# Questions at the interface of a nanobody and a YwpF family protein

The target is a YwpF family protein from Virgibacillus.

Target sequence: MKTFKLKGLRILEGSGEELLHHNIEMLDGLIINKEDDQDRWVLEVYTKRDQLPLLRRLQNERDEFMLEAVITKENNTPVVFISKIVNVNEMKENINVLFMGKIVDQRKSKIEALLETLIVDGYQGASLLKQFKKEINSQ

Starting nanobody, numbered sequentially from its first residue: QVQLQESGGGLVQPGGSLRLSCAASGFTSPIDFARWYRQAPGEEREFVAFIIVDIGRTNYADSVKGRFTISRDNGKNTLYLQMNSLKPEDTAVYFCVAEDKSGVRSWGQGTQVTVSS

Structure prediction before any mutation:
């Protein structure tokens, strides 16, 4: 198990025929490499309550979605994950959210271009990421 | 057959302690994460505690933080909720929910906790 500081976070979501980027203003955040046999990472984020409607919707749908995370230093290249929300904890003024996911080992520009193409082709929700995974792993 | 079985509920006076257990059986993969919920009559289900089993990462509702502790045994097939400094407001049916690494999720049937003098 290895732990690193999160410096930036965005959620990528397909909405209609667009790819939306939701910037998450973090009060604090960390990322944990579980070093398990599924190569999964945990992202723990402390953020403002105004993010709650988005996070609850994503939690209730149990769907996977993409994250862009800046790890350790603010100027590092973002790492992209396919992830899901595993817990949302409401506090008086803030929320704590836990994501679990796997790294997408591709350049960010290629990831976004493929997602946009698939959205135009009519893929949505769970089918969008399912098809994205097929395209990434295609030989 | 996948099952979660809660036990350890009962009647306890305010200020007392209880330890709930949640025994998992029938899962073909290790338990990945788990949580406790509670529900009082006529109310919505309330989040209580969460754990990522293999790394021991936890999270708690504000109402129980500092009083309740979620944990697991070394075999990681039994989950616990240690409840200290119990209050009448903690009276509820407590449910364990777990998901294994393959995504199989199950709910327990619940155990009653009653805090009353």
């Amino acid at each position: 198990m290895k732990t690193f500081k999160l410096k930036g976070l965005r959620i990528l979501e397909g909405s209609g025929e667009e790819l939306l980027h939701h910037n998450i203003e973090m009060l604090d955040g960390l990322i944990i490499n579980k070093e398990d046999d599924q190569d999964r990472w945990v992202l723990e984020v402390y953020t403002k309550r105004d993010q709650l409607p988005l996070l609850r919707r994503l939690q209730n749908e149990r769907d996977e979605f993409m994250l862009e995370a800046v790890i350790t230093k603010e100027n590092n290249t973002p790492v992209v994950f396919i992830s899901k929300i595993v817990n949302v904890n409401e506090m008086k003024e803030n929320i704590n959210v836990l994501f679990m996911g796997k790294i997408v080992d591709q350049r960010k520009s290629k990831i976004e271009a493929l997602l946009e193409t698939l959205i135009v082709d009519g893929y949505q929700g769970a089918s969008l990421l399912k098809q994205f995974k097929k395209e990434i792993n295609s030989q | 057959q996948v099952q979660l079985q809660e036990s350890g509920g009962g009647l306890v006076q305010p200020g007392g302690s209880l330890r709930l257990s949640c025994a998992a059986s029938g899962f073909t993969s290790p338990i990945d994460f788990a949580r406790w919920y509670r529900q009082a009559p006529g109310e919505e289900r309330e989040f209580v505690a969460f754990i990522i089993v293999d790394i021991g990462r936890t999270n708690y509702a504000d109402s129980v933080k500092g009083r309740f502790t979620i944990s697991r045994d070394n075999g990681k097939n039994t989950l616990y909720l240690q409840m200290n400094s119990l209050k009448p407001e903690d009276t509820a049916v407590y449910f364990c929910v777990a998901e294994d690494k393959s995504g199989v999720r199950s709910w327990g049937q619940g155990t009653q906790v009653t805090v009353s003098s």

All structures and binding effects described here are computed; however plausible, none has been measured.

## The charged patch at K34 and R40

Q: The first mutant carries D32M, G103P and R105E. In CDR1, D32 forms salt bridges with the target's K34 and R40. In CDR3, G103 has no steady contact, and R105 sits near a like charge, the target's R62. What should happen?

A: The combination is strongly disfavored by the calculation, and the starting design remains the current lead. The model finds no reliable placement, so no new contacts can be read. One likely factor is that M32 has no charge to offer K34 and R40.

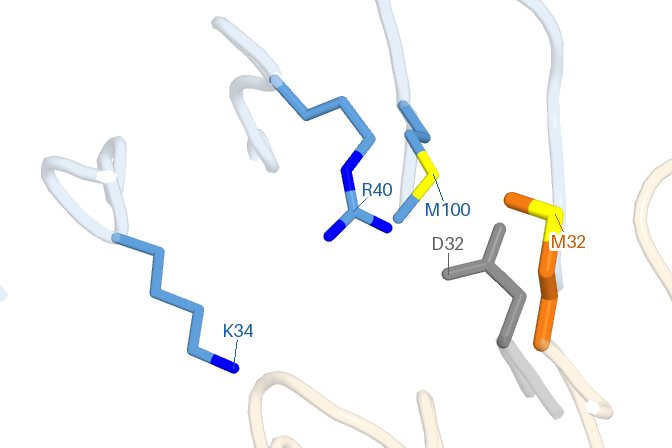
Close-up of D32M with the target's K34, R40 and M100; the old side chain is gray, the new one orange and the target's residues blue. Throughout, dashed lines are the polar contacts of just the one model drawn; only those that persist from model to model count as bonds in the text.

Q: What if the edits are D32T, F50Y and R105K? D32 has the same two salt bridges, F50 in CDR2 packs against the target's V86, N87 and L98, and R105 is still near R62.

A: This mutant is expected to hurt, plainly though not drastically, and the lead stands. The pose shifts. T32 keeps only an H-bond to K34, Y50 H-bonds to the target's E44 and packs on L98, and K105 touches nothing steadily. Elsewhere, I52 loses V42 and M100, and D54 loses its salt bridge with K34. The likely cost is charge pairing, since T32 is polar but neutral.

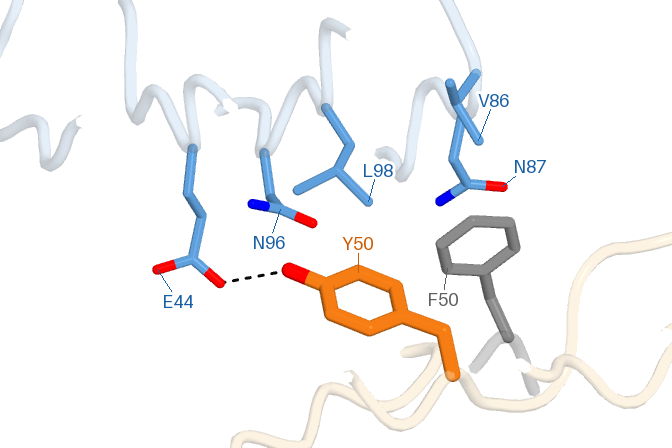
Close-up of F50Y with the target's E44, V86, N87, N96 and L98.

## The hydrophobic strands

Q: Now I52H and R105T are made together. I52, in CDR2, packs against the target's V42 and M100, while R105 faces the like charge of R62. Does the lead change?

A: No. The predicted effect is strongly negative, and the modelled complex is too uncertain to show what H52 or T105 would touch. Histidine is more polar than isoleucine, which probably suits V42 and M100 less well.

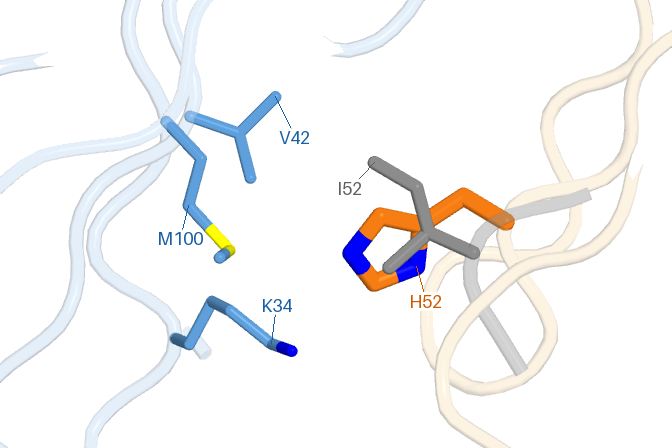
Close-up of I52H with the target's K34, V42 and M100.

Q: The next mutant has F50Y, E99L and R105Q. F50 packs on the target's V86, N87 and L98; E99, in CDR3, forms a salt bridge with K84; R105 lies near R62. How does it compare?

A: The calculation expects almost no net change, so the edits are not kept. The nanobody adopts a different pose: Y50 H-bonds to the target's T3 and packs on T3 and I32, L99 packs on L98, and Q105 H-bonds to and packs on N87. The new contacts may roughly offset the lost ones, but with the whole pose changed, no single edit can be judged.

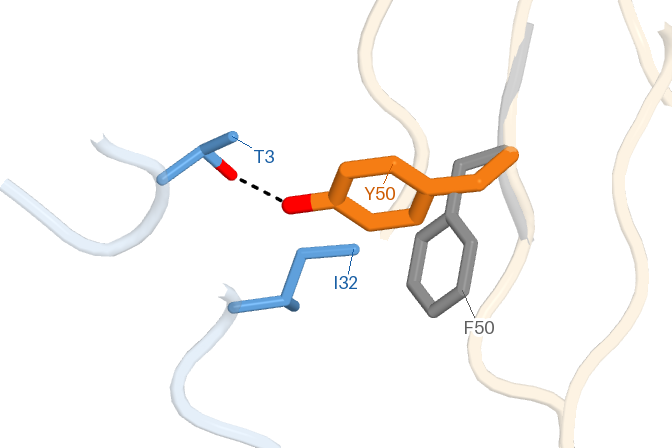
Close-up of F50Y with the target's T3 and I32, the old binder laid onto the new pose.

Q: Consider F33P with G103L. F33 is a CDR1 residue packed on the target's V86; G103 has no steady contact. Is this an improvement?

A: It is heavily disfavored by the calculation, and the lead is unchanged. No trustworthy pose emerges. P33 lacks the aromatic ring that F33 lays against V86, a plausible part of the loss, though G103L may contribute.

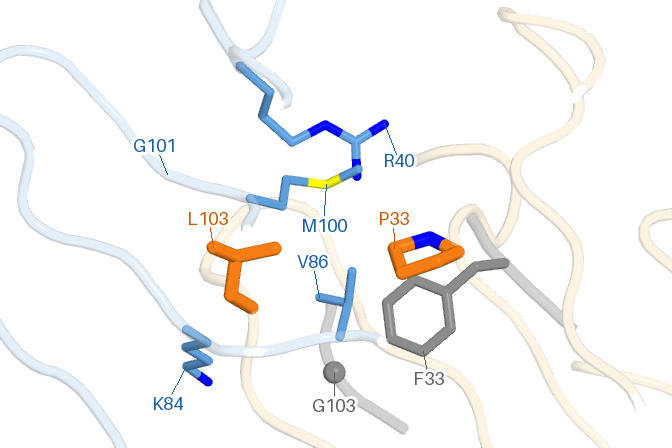
Close-up of F33P and G103L with the target's R40, K84, V86, M100 and G101.

## The charged rim and the E44 strand

Q: What do D32L, E99R and K101R do together? D32 pairs with the target's K34 and R40, and E99 with K84. K101, in CDR3, H-bonds to Q38 through its own backbone, while its charge sits near the like charge of R40.

A: They are expected to hurt badly, and none is carried forward. The model cannot place the mutant with confidence. The inference here is electrostatic: L32 gives up a negative charge, and R99 would put a positive one near K84.

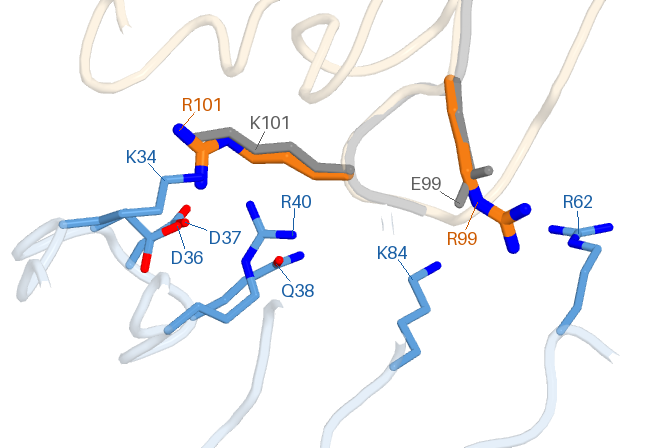
Close-up of E99R and K101R with the target's K34, D36, D37, Q38, R40, R62 and K84, the mutant laid onto the earlier design's pose.

Q: D32I, F50S and R57N come next. D32 and F50 have the contacts already described; R57, in CDR2, packs on the target's L30 and I32 and forms a salt bridge with E44. What is the verdict?

A: The predicted effect is again strongly negative, and the lead holds. No dependable interface is modelled. Two charges that match the target's are removed, and S50 is small and polar where F50 met V86 and L98; any of these could matter.

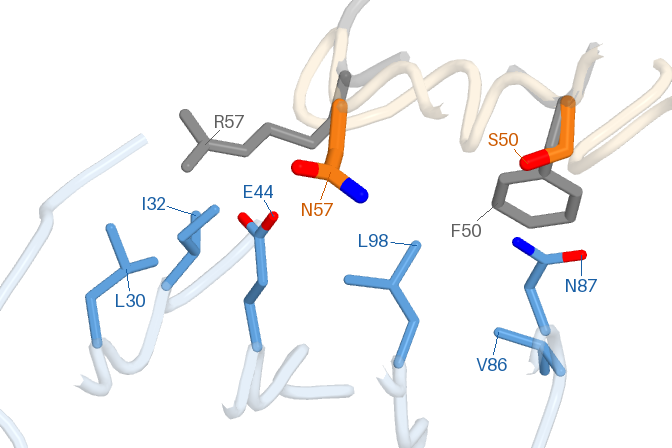
Close-up of R57N and F50S with the target's L30, I32, E44, V86, N87 and L98, the mutant laid onto the earlier design's pose.

## CDR1 and CDR2 across the strands

Q: F33E and I52V are paired. F33 packs on the target's V86, and I52 on V42 and M100. Can the interface absorb both?

A: Apparently not: the calculation strongly disfavors the pair, which is dropped. The pose is left unresolved. E33 would set a charge against hydrophobic V86, while I52V is the milder change, trimming a side chain that stays hydrophobic.

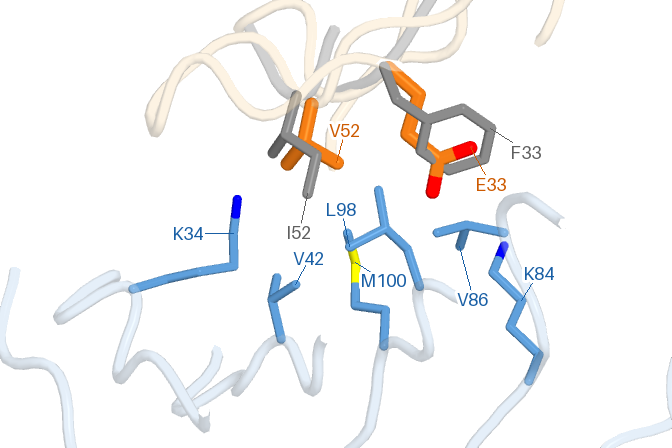
Close-up of I52V and F33E with the target's K34, V42, K84, V86, L98 and M100.

Q: Next, three CDR2 edits: F50H, D54Y and I55Y. F50 packs on the target's V86, N87 and L98. D54 forms a salt bridge with K34 but lies near the like charge of D36. I55 packs on M1, I32 and K34. What follows?

A: A large loss is expected, and the current lead survives. The new contacts cannot be read from so uncertain a model. Y54 would relieve the closeness to D36, but it also gives up the charge that pairs with K34, which may cost more.

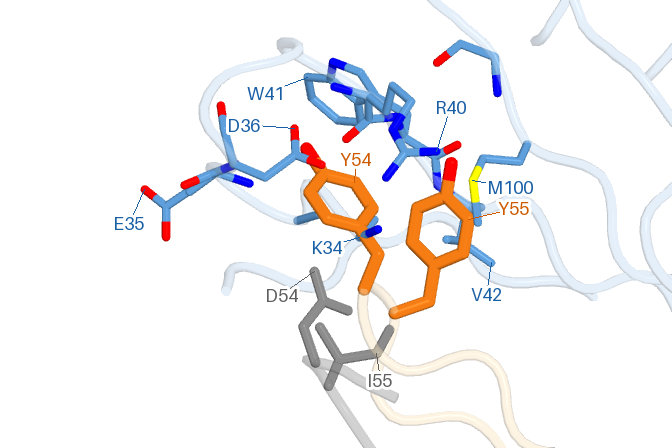
Close-up of I55Y and D54Y with the target's K34, E35, D36, R40, W41, V42, M100 and G101, the mutant laid onto the earlier design's pose.

Q: How about R35E with R57W? The side chain of R35, in CDR1, H-bonds to the backbone of the target's V86. R57 packs on L30 and I32 and forms a salt bridge with E44.

A: The mutant is expected to hurt severely and is set aside. It yields no convincing pose. W57 could offer hydrophobic surface to L30 and I32 but has no charge for E44, a probable weakness; R35E reverses a charge as well.

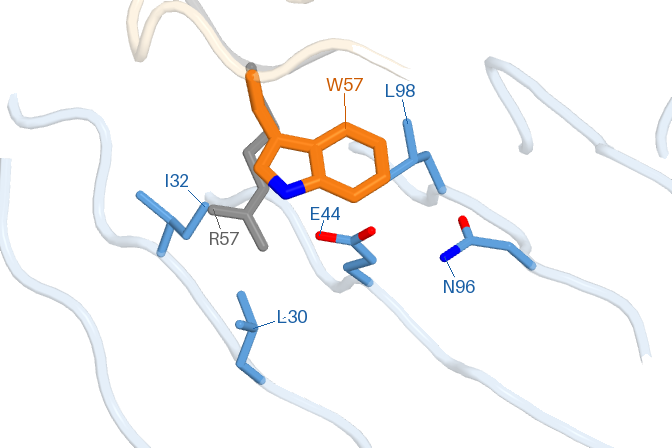
Close-up of R57W with the target's L30, I32, E44, N96 and L98, the mutant laid onto the earlier design's pose.

Q: D32N, R35Q and F50W are gentler on paper. D32 pairs with the target's K34 and R40, R35 H-bonds to the backbone of V86, and F50 packs on V86, N87 and L98. Are they tolerated?

A: Not by this calculation, which puts the effect as strongly negative; the lead stays. The binding pose is again unresolved. N32 resembles D32 in size but is neutral, so lost charge pairing is a reasonable suspect, alongside the bulkier W50.

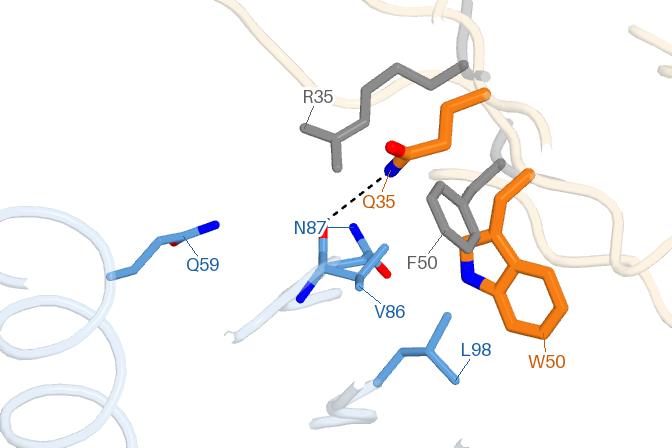
Close-up of F50W and R35Q with the target's Q59, V86, N87 and L98.

## Around K84, V86 and E44

Q: This mutant has P30D, F33Y and R105K. P30, in CDR1, has no steady contact; F33 packs on the target's V86; R105 is near R62. What changes?

A: The combination is favored by the calculation, by a plain margin, and all three edits enter the new current lead. Y33 still packs on V86 and adds an H-bond to K84. D30 and K105 have no steady contact. Y33 keeps the ring and gains a polar group, which probably helps, but the three edits are not separated.

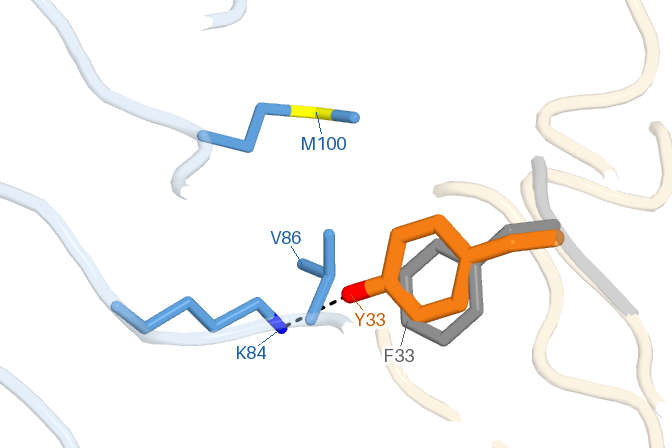
Close-up of F33Y with the target's K84, V86 and M100.

Q: On this lead, R57P and E99D are tried. R57 now packs on the target's I32 and keeps its salt bridge with E44; E99 keeps its own with K84. What is predicted?

A: A strongly negative effect, so both edits are discarded. No pose can be trusted. P57 cannot supply the positive charge that faces E44, a likely problem; D99 keeps its charge on a shorter side chain.

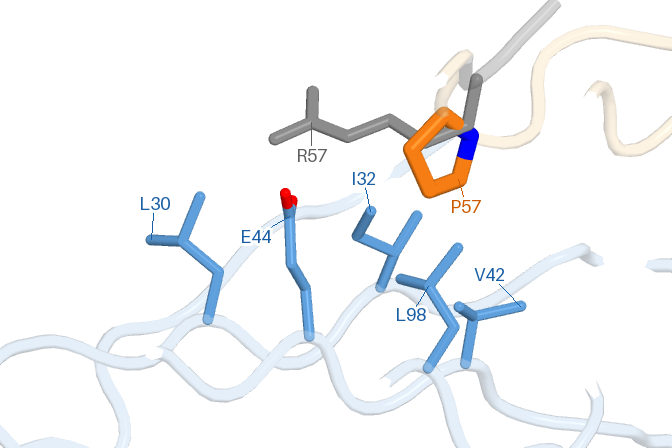
Close-up of R57P with the target's L30, I32, V42, E44 and L98.

Q: Then F50Y and N59D. F50 packs on the target's V86, N87 and L98. N59, in CDR2, H-bonds to N87 and packs on N89. Does D59 find better partners?

A: It finds partners, yet the pair is strongly disfavored and the lead is kept. D59 H-bonds to the target's N89 and N96 but comes close to the like charge of E44. Y50 keeps N87 and L98 without V86, I52 gains L98, and K101 moves away from R40. Repulsion between D59 and E44 is the likeliest reason.

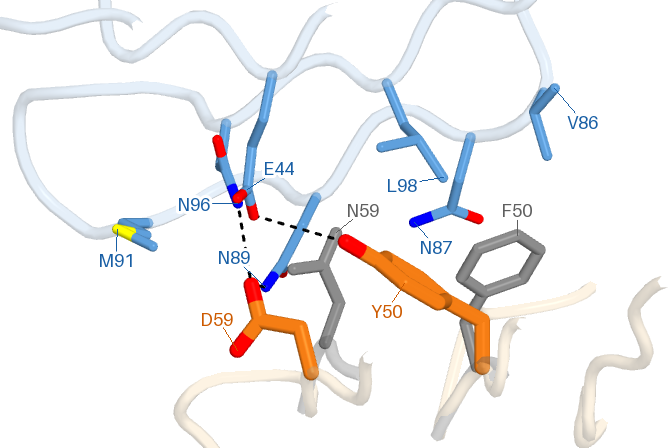
Close-up of F50Y and N59D with the target's E44, V86, N87, N89, M91, N96 and L98.

## The loop edges

Q: T28I in CDR1 and V104N and K105R in CDR3 all alter residues without steady target contacts. Do they matter?

A: They are expected to hurt, to a plain degree, and are not adopted. None of the new side chains gains a steady contact. Elsewhere, R35 gains an H-bond to the target's N87, while D32 loses its salt bridge with K34 and F47, a framework residue, no longer packs on N87. Those losses fit the result, but the contacts do not explain how the edits cause them.

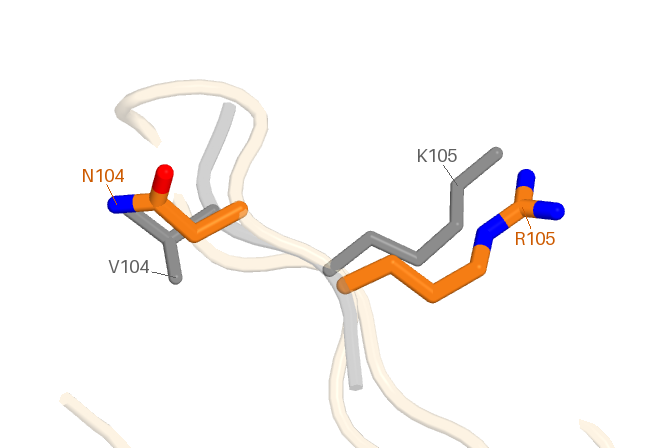
Close-up of K105R and V104N, with no target residue close enough to be drawn.

## From V86 to M100 and the asparagines

Q: Y33V, R35V and I52M are next. Y33 H-bonds to the target's K84 and packs on V86, R35 H-bonds to the backbone of V86, and I52 packs on V42 and M100. What survives?

A: Little does, and the predicted effect is plainly negative; the lead remains. V33 and V35 have no steady contacts, and M52 keeps only V42. I55 also loses I32, and K101 is no longer near R40. Valine has neither the ring of Y33 nor the polar group of R35, which plausibly explains much of this.

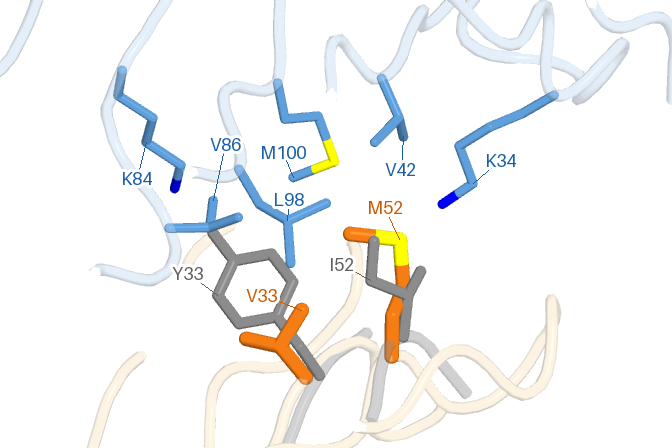
Close-up of I52M and Y33V with the target's K34, V42, K84, V86, L98 and M100.

Q: Y33H and F50V are combined. Y33 has its H-bond to the target's K84 and its packing on V86; F50 packs on V86, N87 and L98. Is either contact set essential?

A: Not in full, it seems: the pair is favored, again plainly, and becomes the current lead. H33 packs on V86 without the K84 H-bond, and V50 keeps N87 and L98 but not V86. Meanwhile D32 packs on M100, R35 on N87 and N59 on N96. V50 is smaller but still hydrophobic, which may suit L98; the two edits' shares are unknown.

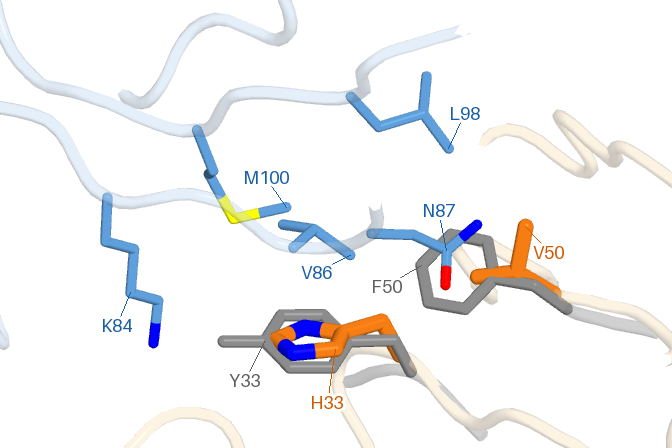
Close-up of F50V and Y33H with the target's K84, V86, N87, L98 and M100.

Q: Last come D32V, N59R and K101L. D32 pairs with the target's K34 and R40 and packs on M100. N59 H-bonds to N89 and packs on N96. K101 H-bonds to Q38 through its backbone, near the like charge of R40. What is the outcome?

A: The mutant is strongly disfavored, and the lead is retained. No reliable pose is found. L101 would remove a like charge near R40, but V32 gives up the negative charge that pairs with K34 and R40, perhaps the greater loss.

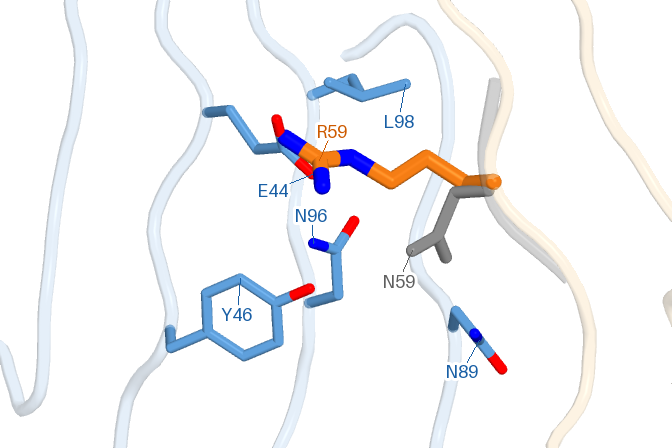
Close-up of N59R with the target's E44, Y46, N89, N96 and L98, the mutant laid onto the earlier design's pose.

## The whole complex

The overall best is therefore the lead that gained Y33H and F50V. Relative to the start it carries P30D, F33H, F50V and R105K. Its predicted gain over the start is large, though confidence in the modelled interface is only moderate.

Final sequence: QVQLQESGGGLVQPGGSLRLSCAASGFTSDIDHARWYRQAPGEEREFVAVIIVDIGRTNYADSVKGRFTISRDNGKNTLYLQMNSLKPEDTAVYFCVAEDKSGVKSWGQGTQVTVSS

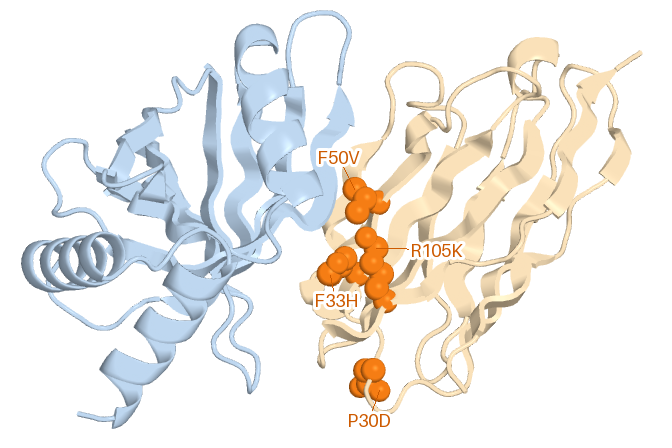
The whole final complex, target pale blue and binder pale orange, with the side chains that differ from the start as orange spheres.

## What this target wants from a binder

The predictions favor a negative charge at binder position 32, facing the target's K34 and R40: every replacement tried there was neutral, and every one lost, though always alongside other edits. They also favor R57 opposite E44 and R35 at the backbone of V86. E99 suits K84, but with less certainty, since a mutant with L99 came out about even in a different pose.

Against V86, position 33 seems to want a ring: F, Y and H all appear in leads, while P, E and V appear only in mutants that lost. Position 50 accepts V, at least together with H33, whereas S, H and W fell in combinations, and Y never improved the design. I52 is best left to pack on V42 and M100. N59 suits the asparagines N89 and N96; D59 came too close to E44, and R59 also lost in company.

What to avoid, on these predictions, is giving up charges that pair with the target, adding negative charge beside E44, and placing charge against V86. Edits away from the interface are not automatically safe either. F47, Y60 and D62 also make contacts but were never varied, so their importance remains open.